The target is nicotinate-nucleotide adenylyltransferase from Xanthomonas, possibly one domain of it.

Target sequence: MPSLDFRFSGSPVPGPRSRTLHLIYGGTFDPIHNGHLAIARAARDAFAVPVRLMPAADPPHRQAPGADARQRCEMLALAIAGEAGLLLDRHELQRALAQPGVASYSIDTVRELRAELGPATSLALLIGADSLVGFNTWRDWRGLLDAVHLVVADRADSGWERALPAELAQALAGRWAASP

Starting nanobody, numbered sequentially along the chain: QVQLVESGGGLVQAGGSLRLSCAVSGRSVSAFNHGWFRQAPGKEREFVAGIGVFDDKTYVADSAKGRFTISRDNAKNSVYLQMDSLKPEDTALYYCAATNVYILGSEFKTSDYDYWGQGTQVTVSS

Here is the predicted structure of the unmutated complex.
């Protein structure tokens, strides 16, 4: 199992020392595998908070997962059953059921969660370092940086910092922290 | 901000009935798994009844089976607990709770619920 390190990118919203941390791990999870579980467990242990695995309802392209969203939810629930500190969060799946055919974006999820949780709760998005290199292609990614703390799971020797697009590297400059 | 406000508690004689209401604001009641919990003096908060999102399946704790019914009203954005054949042992502060967390089976832990009301007192006299 490769060792995992976490880098924390602070948002201008209040930090977690004054409130609880709501930690979201988004992904397709089709199916969930040991790599996903390893990241989730490491983050739960490193931050001492539950990790909320949040399955995506609509992937960005048609070559997306073969299982429908409800079946992915059930498989994920069974995979984490009985494991303390790992939770299945249905937010994006429930939104897709309520709004069929409407594309689902992380910026929408983060804004909805902020409205639901209120201003006092810290909100963080857990992503792998490989996902971060493409983060500037996400809908309203600059708004995401302003709305949520990023928690980056980093595998040793990944070299991800050298792979960041220039505009993303500039946007993250001065935002990094060793921990929340 | 999501808020849950319980109402309908009060004093009732044993054998009587009471209906609790939970008004949900800030989000559609259909978006959450909902539950009712209760806490008697000196005891821990315990599950009473729950209703799921995907299948509308209801779950009732053994102590309340056959007597309590949970329901959802999307038009009023509310969750209800109908309590019949009340016993003095049902005396407690009753809380409405909600979560986006998927709850597998019948393991209804307070730590799984994100949003809580202030509670409404139910007192059953003998």
């Amino acid at each position: 199992m490769p060792s995992l390190d976490f880098r924390f990118s602070g948002s201008p919203v209040p930090g977690p020392r004054s409130r609880t941390l709501h930690l979201i791990y988004g992904g397709t999870f089709d199916p969930i595998h040991n790599g996903h579980l390893a990241i989730a467990r490491a983050a739960r242990d490193a931050f001492a908070v539950p990790v909320r695995l949040m399955p995506a309802a609509d992937p960005p392209h048609r070559q997306a997962p073969g299982a429908d969203a409800r079946q992915r939810c059930e498989m994920l629930a069974l995979a984490i059953a009985g494991e303390a500190g790992l939770l299945l969060d249905r937010h994006e799946l429930q939104r897709a059921l309520a709004q069929p055919g409407v594309a689902s974006y992380s910026i929408d999820t983060v804004r909805e969660l902020r409205a639901e949780l209120g201003p006092a709760t810290s909100l963080a998005l857990l992503i792998g370092a490989d996902s971060l290199v493409g983060f500037n292609t996400w809908r309203d990614w600059r708004g995401l940086l302003d709305a949520v703390h990023l928690v980056v799971a980093d595998r040793a020797d990944s070299g991800w910092e050298r792979a960041l697009p220039a505009e993303l590297a500039q946007a993250l400059a001065g935002r990094w922290a060793a921990s929340p | 901000q999501v808020q849950l406000v319980e109402s309908g508690g009060g004093l009732v004689q044993a054998g009587g009935s009471l209906r609790l209401s939970c008004a949900v604001s800030g989000r559609s009641v259909s978006a959450f798994n909902h539950g009712w919990f209760r806490q008697a003096p000196g005891k821990e908060r315990e599950f009473v009844a729950g209703i799921g999102v995907f299948d509308d399946k209801t779950y009732v704790a053994d102590s309340a089976k056959g007597r309590f019914t949970i329901s959802r009203d999307n038009a009023k954005n509310s969750v209800y607990l109908q309590m019949d054949s009340l016993k003095p042992e049902d005396t407690a502060l009753y809380y409405c709770a909600a979560t986006n967390v998927y709850i597998l089976g019948s393991e209804f832990k307070t730590s799984d619920y994100d949003y809580w009301g202030q509670g409404t007192q139910v007192t059953v006299s003998s």

Every structure and binding effect described here is computed rather than measured.

## Mutant 1: positions 31 and 33

A31->I/N33->F enlarges two CDR1 residues. Both graze the target's R90, and A31 also brushes its Q94. The predicted verdict is greatly reduced binding. No reliable complex emerges, so neither mutation can be singled out.

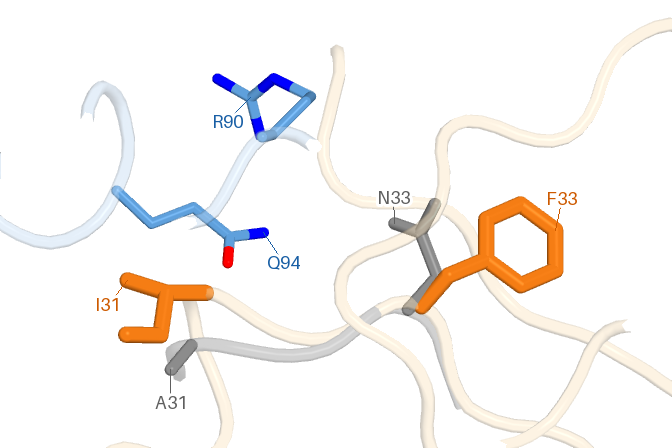
A31->I/N33->F near target R90 and Q94, with old side chains gray, new ones orange and target residues blue. Dashes in these pictures mark polar contacts in a single prediction; the text counts only contacts that most of the models share.

## Mutant 2: positions 32 and 53

F32->I/V53->I alters two neighbors of target R90: F32 in CDR1 skims it, and V53 in CDR2 rests against it. In terms of binding, the pair presumably makes the nanobody far inferior to the starting design. Both positions stay hydrophobic, so shape may matter, but the placement is too uncertain to tell.

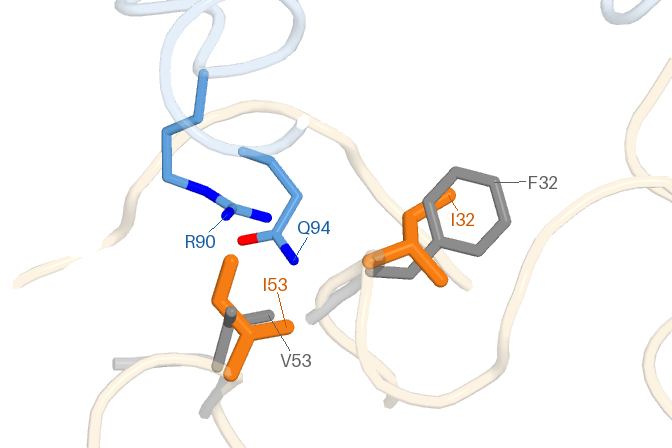
F32->I/V53->I laid onto the earlier design's pose, with target R90 and Q94.

## Mutant 3: positions 102 and 112

Y102->F/D112->T changes CDR3. Y102 lies against target C73, A77, L88 and R90, hydrogen-bonds to E74 and pairs backbones with L88. The binder's D112 only brushes target L87. The short version: likely much worse binding. A hydroxyl and a charge disappear together, and no dependable model shows which matters.

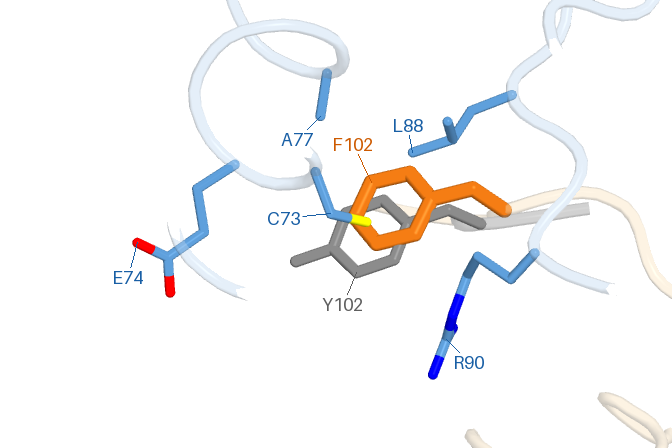
Y102->F with target C73, E74, A77, L88 and R90.

## Mutant 4: position 30

S30->P replaces a CDR1 serine that just reaches target Q94. The result is likely a better binder than the starting design, and it is carried forward.

P30 sits against Q94 and A98 on a target helix. The binder's S28 gains hydrogen bonds to target E112 and E116, while its R27 loses a salt bridge to E116 and its N100 loses one bond to R90. Proline restricts the backbone and may favor a loop shape that fits here.

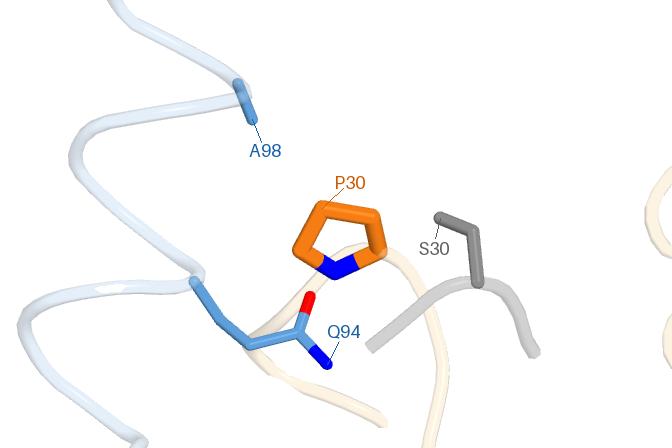
S30->P with target Q94 and A98.

## Mutant 5: positions 31 and 54

A31->Y/F54->W adds bulk to CDR1 and CDR2. The backbone of A31 hydrogen-bonds to target Q94, and F54 leans on target R90, Q94 and L97. Carrying both mutations, the binder is predicted to attach far less firmly. No credible pose explains why, and the result applies only to the pair.

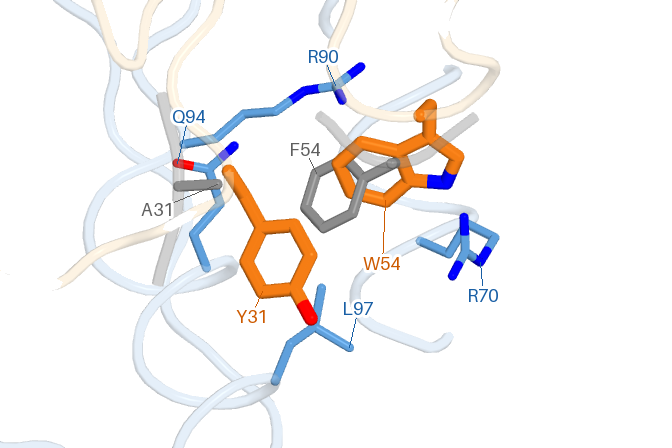
A31->Y/F54->W with target R70, R90, Q94 and L97.

## Mutant 6: positions 33 and 53

N33->D/V53->A changes an asparagine now hydrogen-bonded to target R90 and a valine now resting on target Q94. The computed verdict is improved binding, and both mutations are kept.

D33 forms a salt bridge with R90, while A53 largely withdraws from Q94. The binder's N100 regains its backbone bond to R90, and its S28 loses one bond to E116. Pairing a carboxylate with arginine is a plausible gain, though the smaller residue at 53 may also contribute.

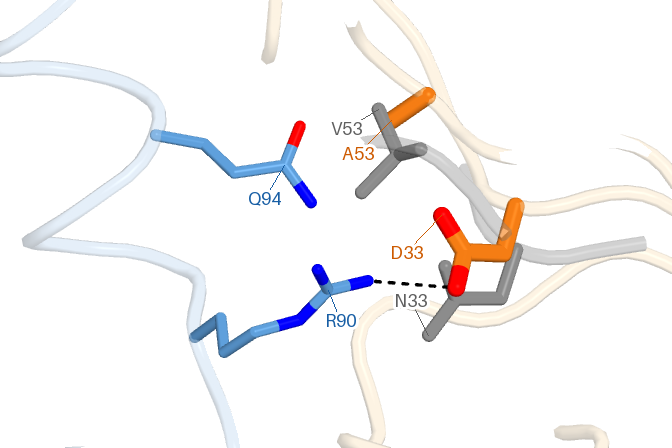
N33->D/V53->A with target R90 and Q94.

## Mutant 7: position 28

S28->T adds a methyl group to a CDR1 residue that touches and hydrogen-bonds to target E112 and E116. For binding, this presumably leaves the nanobody on par with the best design so far, and it is not kept. T28 gives up the bond to the E112 backbone and gains one to E116, apparently an even trade.

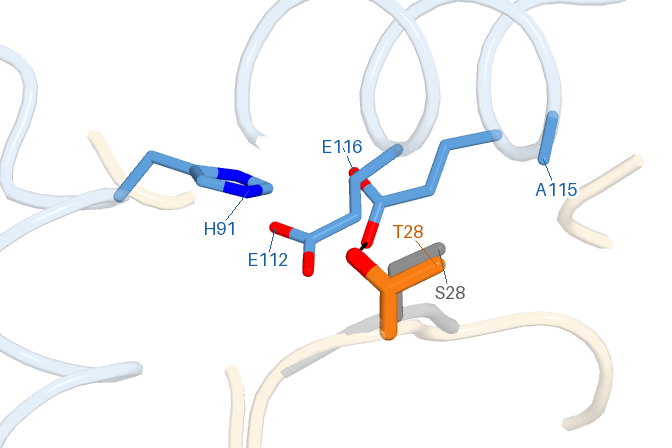
S28->T with target H91, E112, A115 and E116.

## Mutant 8: positions 28 and 100

S28->T/N100->Q repeats that mutation beside target E112 and E116 and lengthens a CDR3 residue. N100 bonds to target R90 through its backbone and to Q94 through its side chain. In short, likely no change, and neither is retained.

T28 behaves as before. Q100 trades the Q94 bond for contact with target H91. Its backbone bonds survive, which may explain the tolerance.

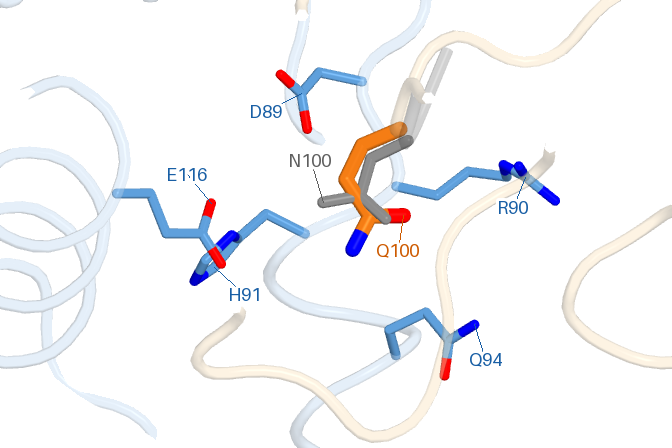
N100->Q with target D89, R90, H91, Q94 and E116.

## Mutant 9: positions 28 and 102

S28->Y/Y102->E replaces the serine beside target E112 and E116 and the ring against target C73, A77, L88 and R90. This is likely a far poorer binder than the best design so far.

The model finds no convincing placement. Glutamate may be ill suited to a largely nonpolar patch bordered by target E74, but a bulky tyrosine at 28 could also be responsible.

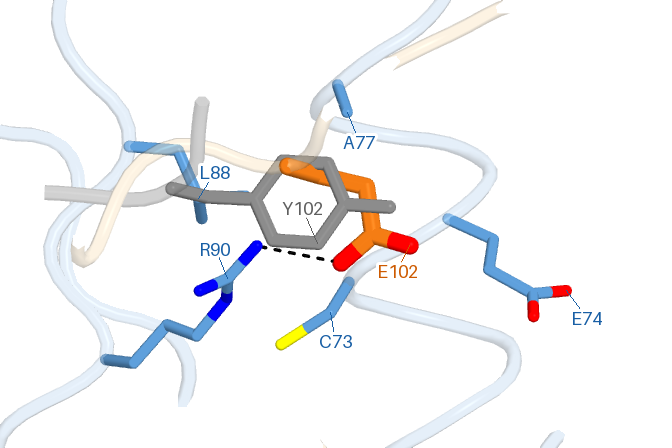
Y102->E with target C73, E74, A77, L88 and R90.

## Mutant 10: position 102

Y102->F removes only the hydroxyl. In the best design so far, Y102 still touches target C73, A77, L88 and R90 but no longer hydrogen-bonds to E74. With this mutation, the binder is expected to attach about as firmly, and the design stays as it was.

F102 keeps those contacts and the backbone pairing with L88, and also touches E74. The ring seems to do the work. This casts suspicion on D112->T in mutant 3, although the background differed there.

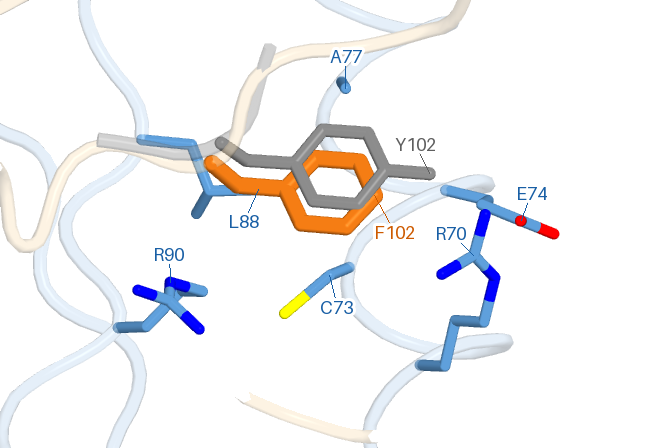
Y102->F with target R70, C73, E74, A77, L88 and R90.

## Mutant 11: positions 54 and 102

F54->W/Y102->F combines that hydroxyl removal, beside target C73 and A77, with a larger CDR2 ring. F54 currently touches target Q94 and L97. The predicted verdict is improved binding, and both mutations are carried forward.

W54 keeps those contacts, reaches target A69, R70, C73 and R90, and hydrogen-bonds to Q94. The binder's neighboring D55 gains a salt bridge to R70. Since Y102->F alone was neutral, tryptophan probably supplies the gain, its broad indole spanning two target helices.

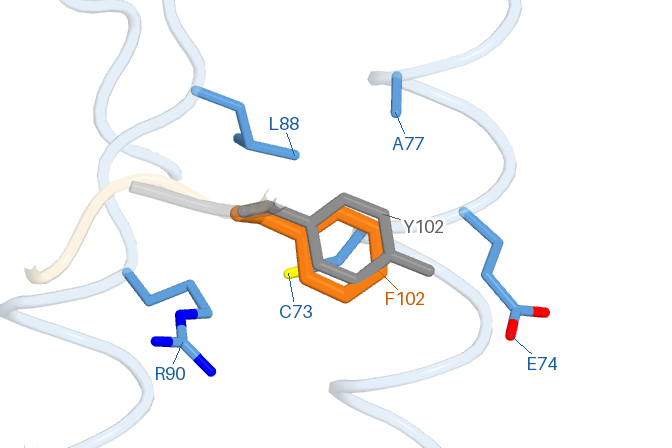
Y102->F with target C73, E74, A77, L88 and R90.

## Mutant 12: positions 30 and 31

P30->S/A31->Y removes the proline against target Q94 and A98 and enlarges the alanine whose backbone bonds to Q94. Binding is presumably on par with the best design so far, and the pair is not adopted.

S30 only grazes Q94, while Y31 rests against it. The binder's S28 loses its hold on target E112 and a bond to E116, but its R27 forms salt bridges with both, so CDR1 seems to have two workable arrangements. Y31 and W54 coexist here, leaving the predicted loss in mutant 5 unexplained and perhaps dependent on background.

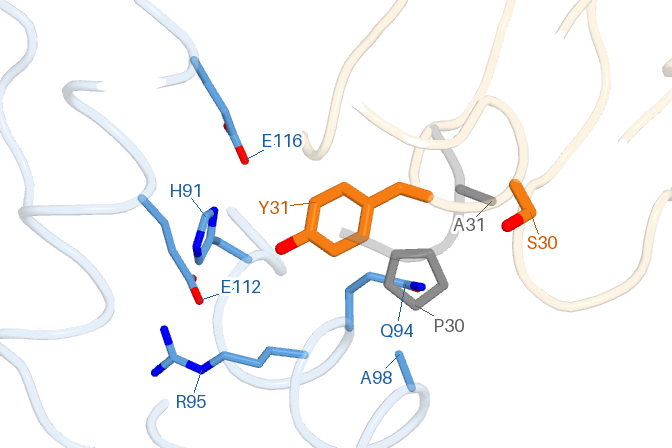
P30->S/A31->Y with target H91, Q94, R95, A98, E112 and E116.

## Mutant 13: positions 54 and 55

W54->F/D55->T shrinks the ring stretching from target A69 to L97 and removes the charge paired with target R70. The short version: likely worse binding.

F54 touches only Q94 and L97, T55 makes no lasting contact, and the binder's F102 loses target C73 and E74. This fits the inferred value of tryptophan, although the missing salt bridge may share the blame.

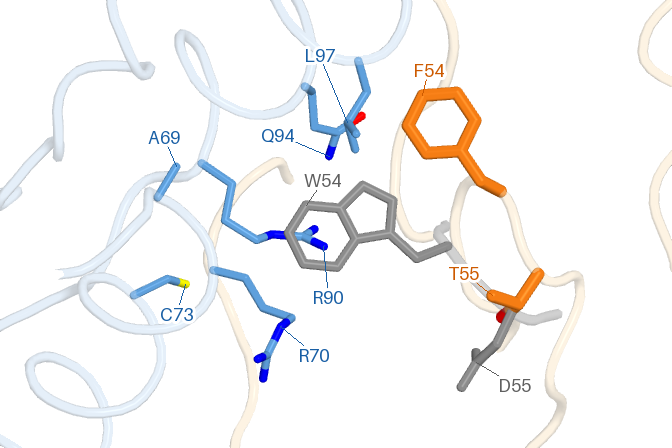
W54->F/D55->T with target A69, R70, C73, R90, Q94 and L97.

## Mutant 14: position 115

Y115->N replaces a CDR3 tyrosine that lies against target E116 and L117 and hydrogen-bonds to E116. This is likely a poorer binder than the best design so far.

N115 holds no stable contact, and the binder's N100 loses its bond to target Q94. Asparagine can form hydrogen bonds but is probably too short to replace the ring and its hydroxyl.

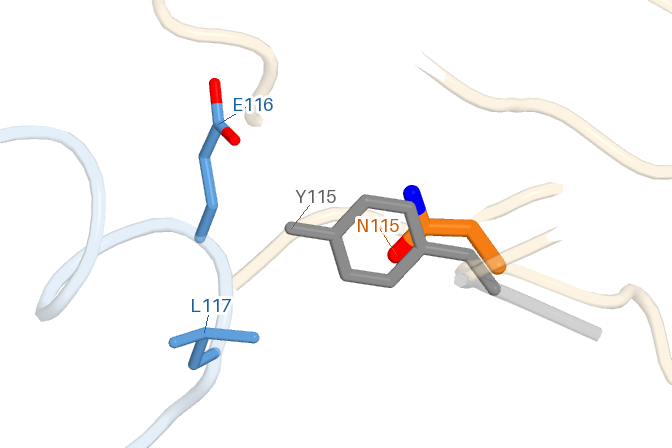
Y115->N with target E116 and L117.

## Mutant 15: positions 33 and 104

D33->S/L104->F removes the salt bridge to target R90 and enlarges a CDR3 leucine nestled against target A77 and L78. Carrying this pair, the binder is predicted to attach far less firmly. Lost charge pairing or crowding could be the cause, but no trustworthy pose separates them.

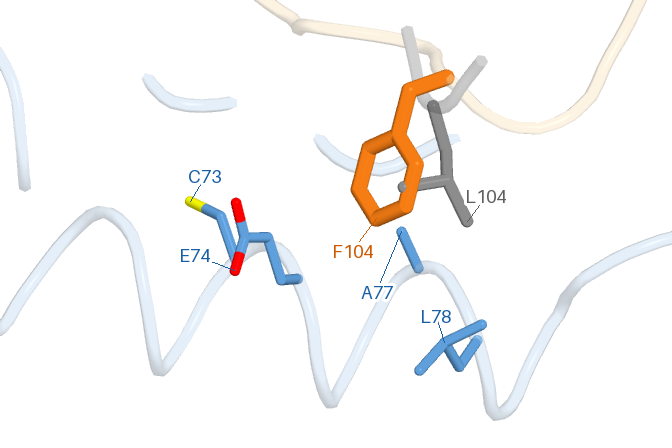
L104->F laid onto the earlier design's pose, with target C73, E74, A77 and L78.

## What the predictions favor

The best design overall is mutant 11, which carries S30->P/N33->D/V53->A/F54->W/Y102->F and is predicted to bind far better than the starting nanobody.

Its sequence: QVQLVESGGGLVQAGGSLRLSCAVSGRSVPAFDHGWFRQAPGKEREFVAGIGAWDDKTYVADSAKGRFTISRDNAKNSVYLQMDSLKPEDTALYYCAATNVFILGSEFKTSDYDYWGQGTQVTVSS

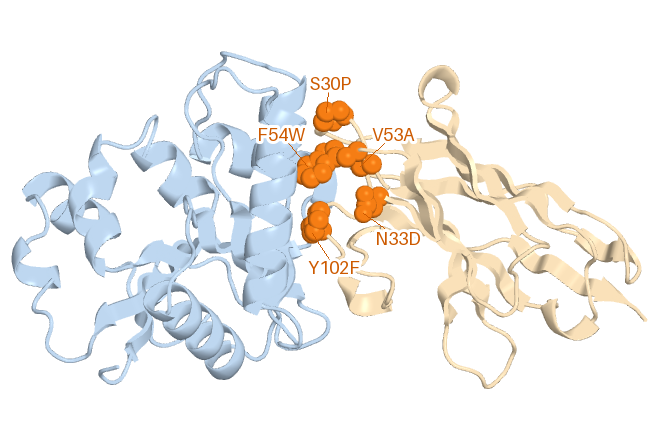
The whole final complex, with the target pale blue, the binder pale orange and side chains that differ from the start as orange spheres.

The predictions favor aromatic side chains at three binder positions: tryptophan at 54 between target C73 and L97, phenylalanine or tyrosine at 102 against target C73, A77 and L88, and tyrosine at 115 beside target E116 and L117. Acidic binder residues D33, D55 and D114 meet target R90, R70 and R52, though none was tested alone. Backbone hydrogen bonds tie binder positions 100 and 102 to target R90 and L88, and positions 1 and 2 to target A115 and E116.

In the binder, proline at 30 is favored, although serine there with tyrosine at 31 does about as well. Serine or threonine suits 28, asparagine or glutamine suits 100, and alanine at 53 accompanies the gain with D33.

The models argue against shortening Y115 to asparagine or trimming W54 and D55 together. Glutamate at 102, tyrosine at 28, phenylalanine at 33 or 104, serine at 33, threonine at 112 and isoleucine at 31, 32 or 53 also warrant caution, though each fared badly only as part of a pair.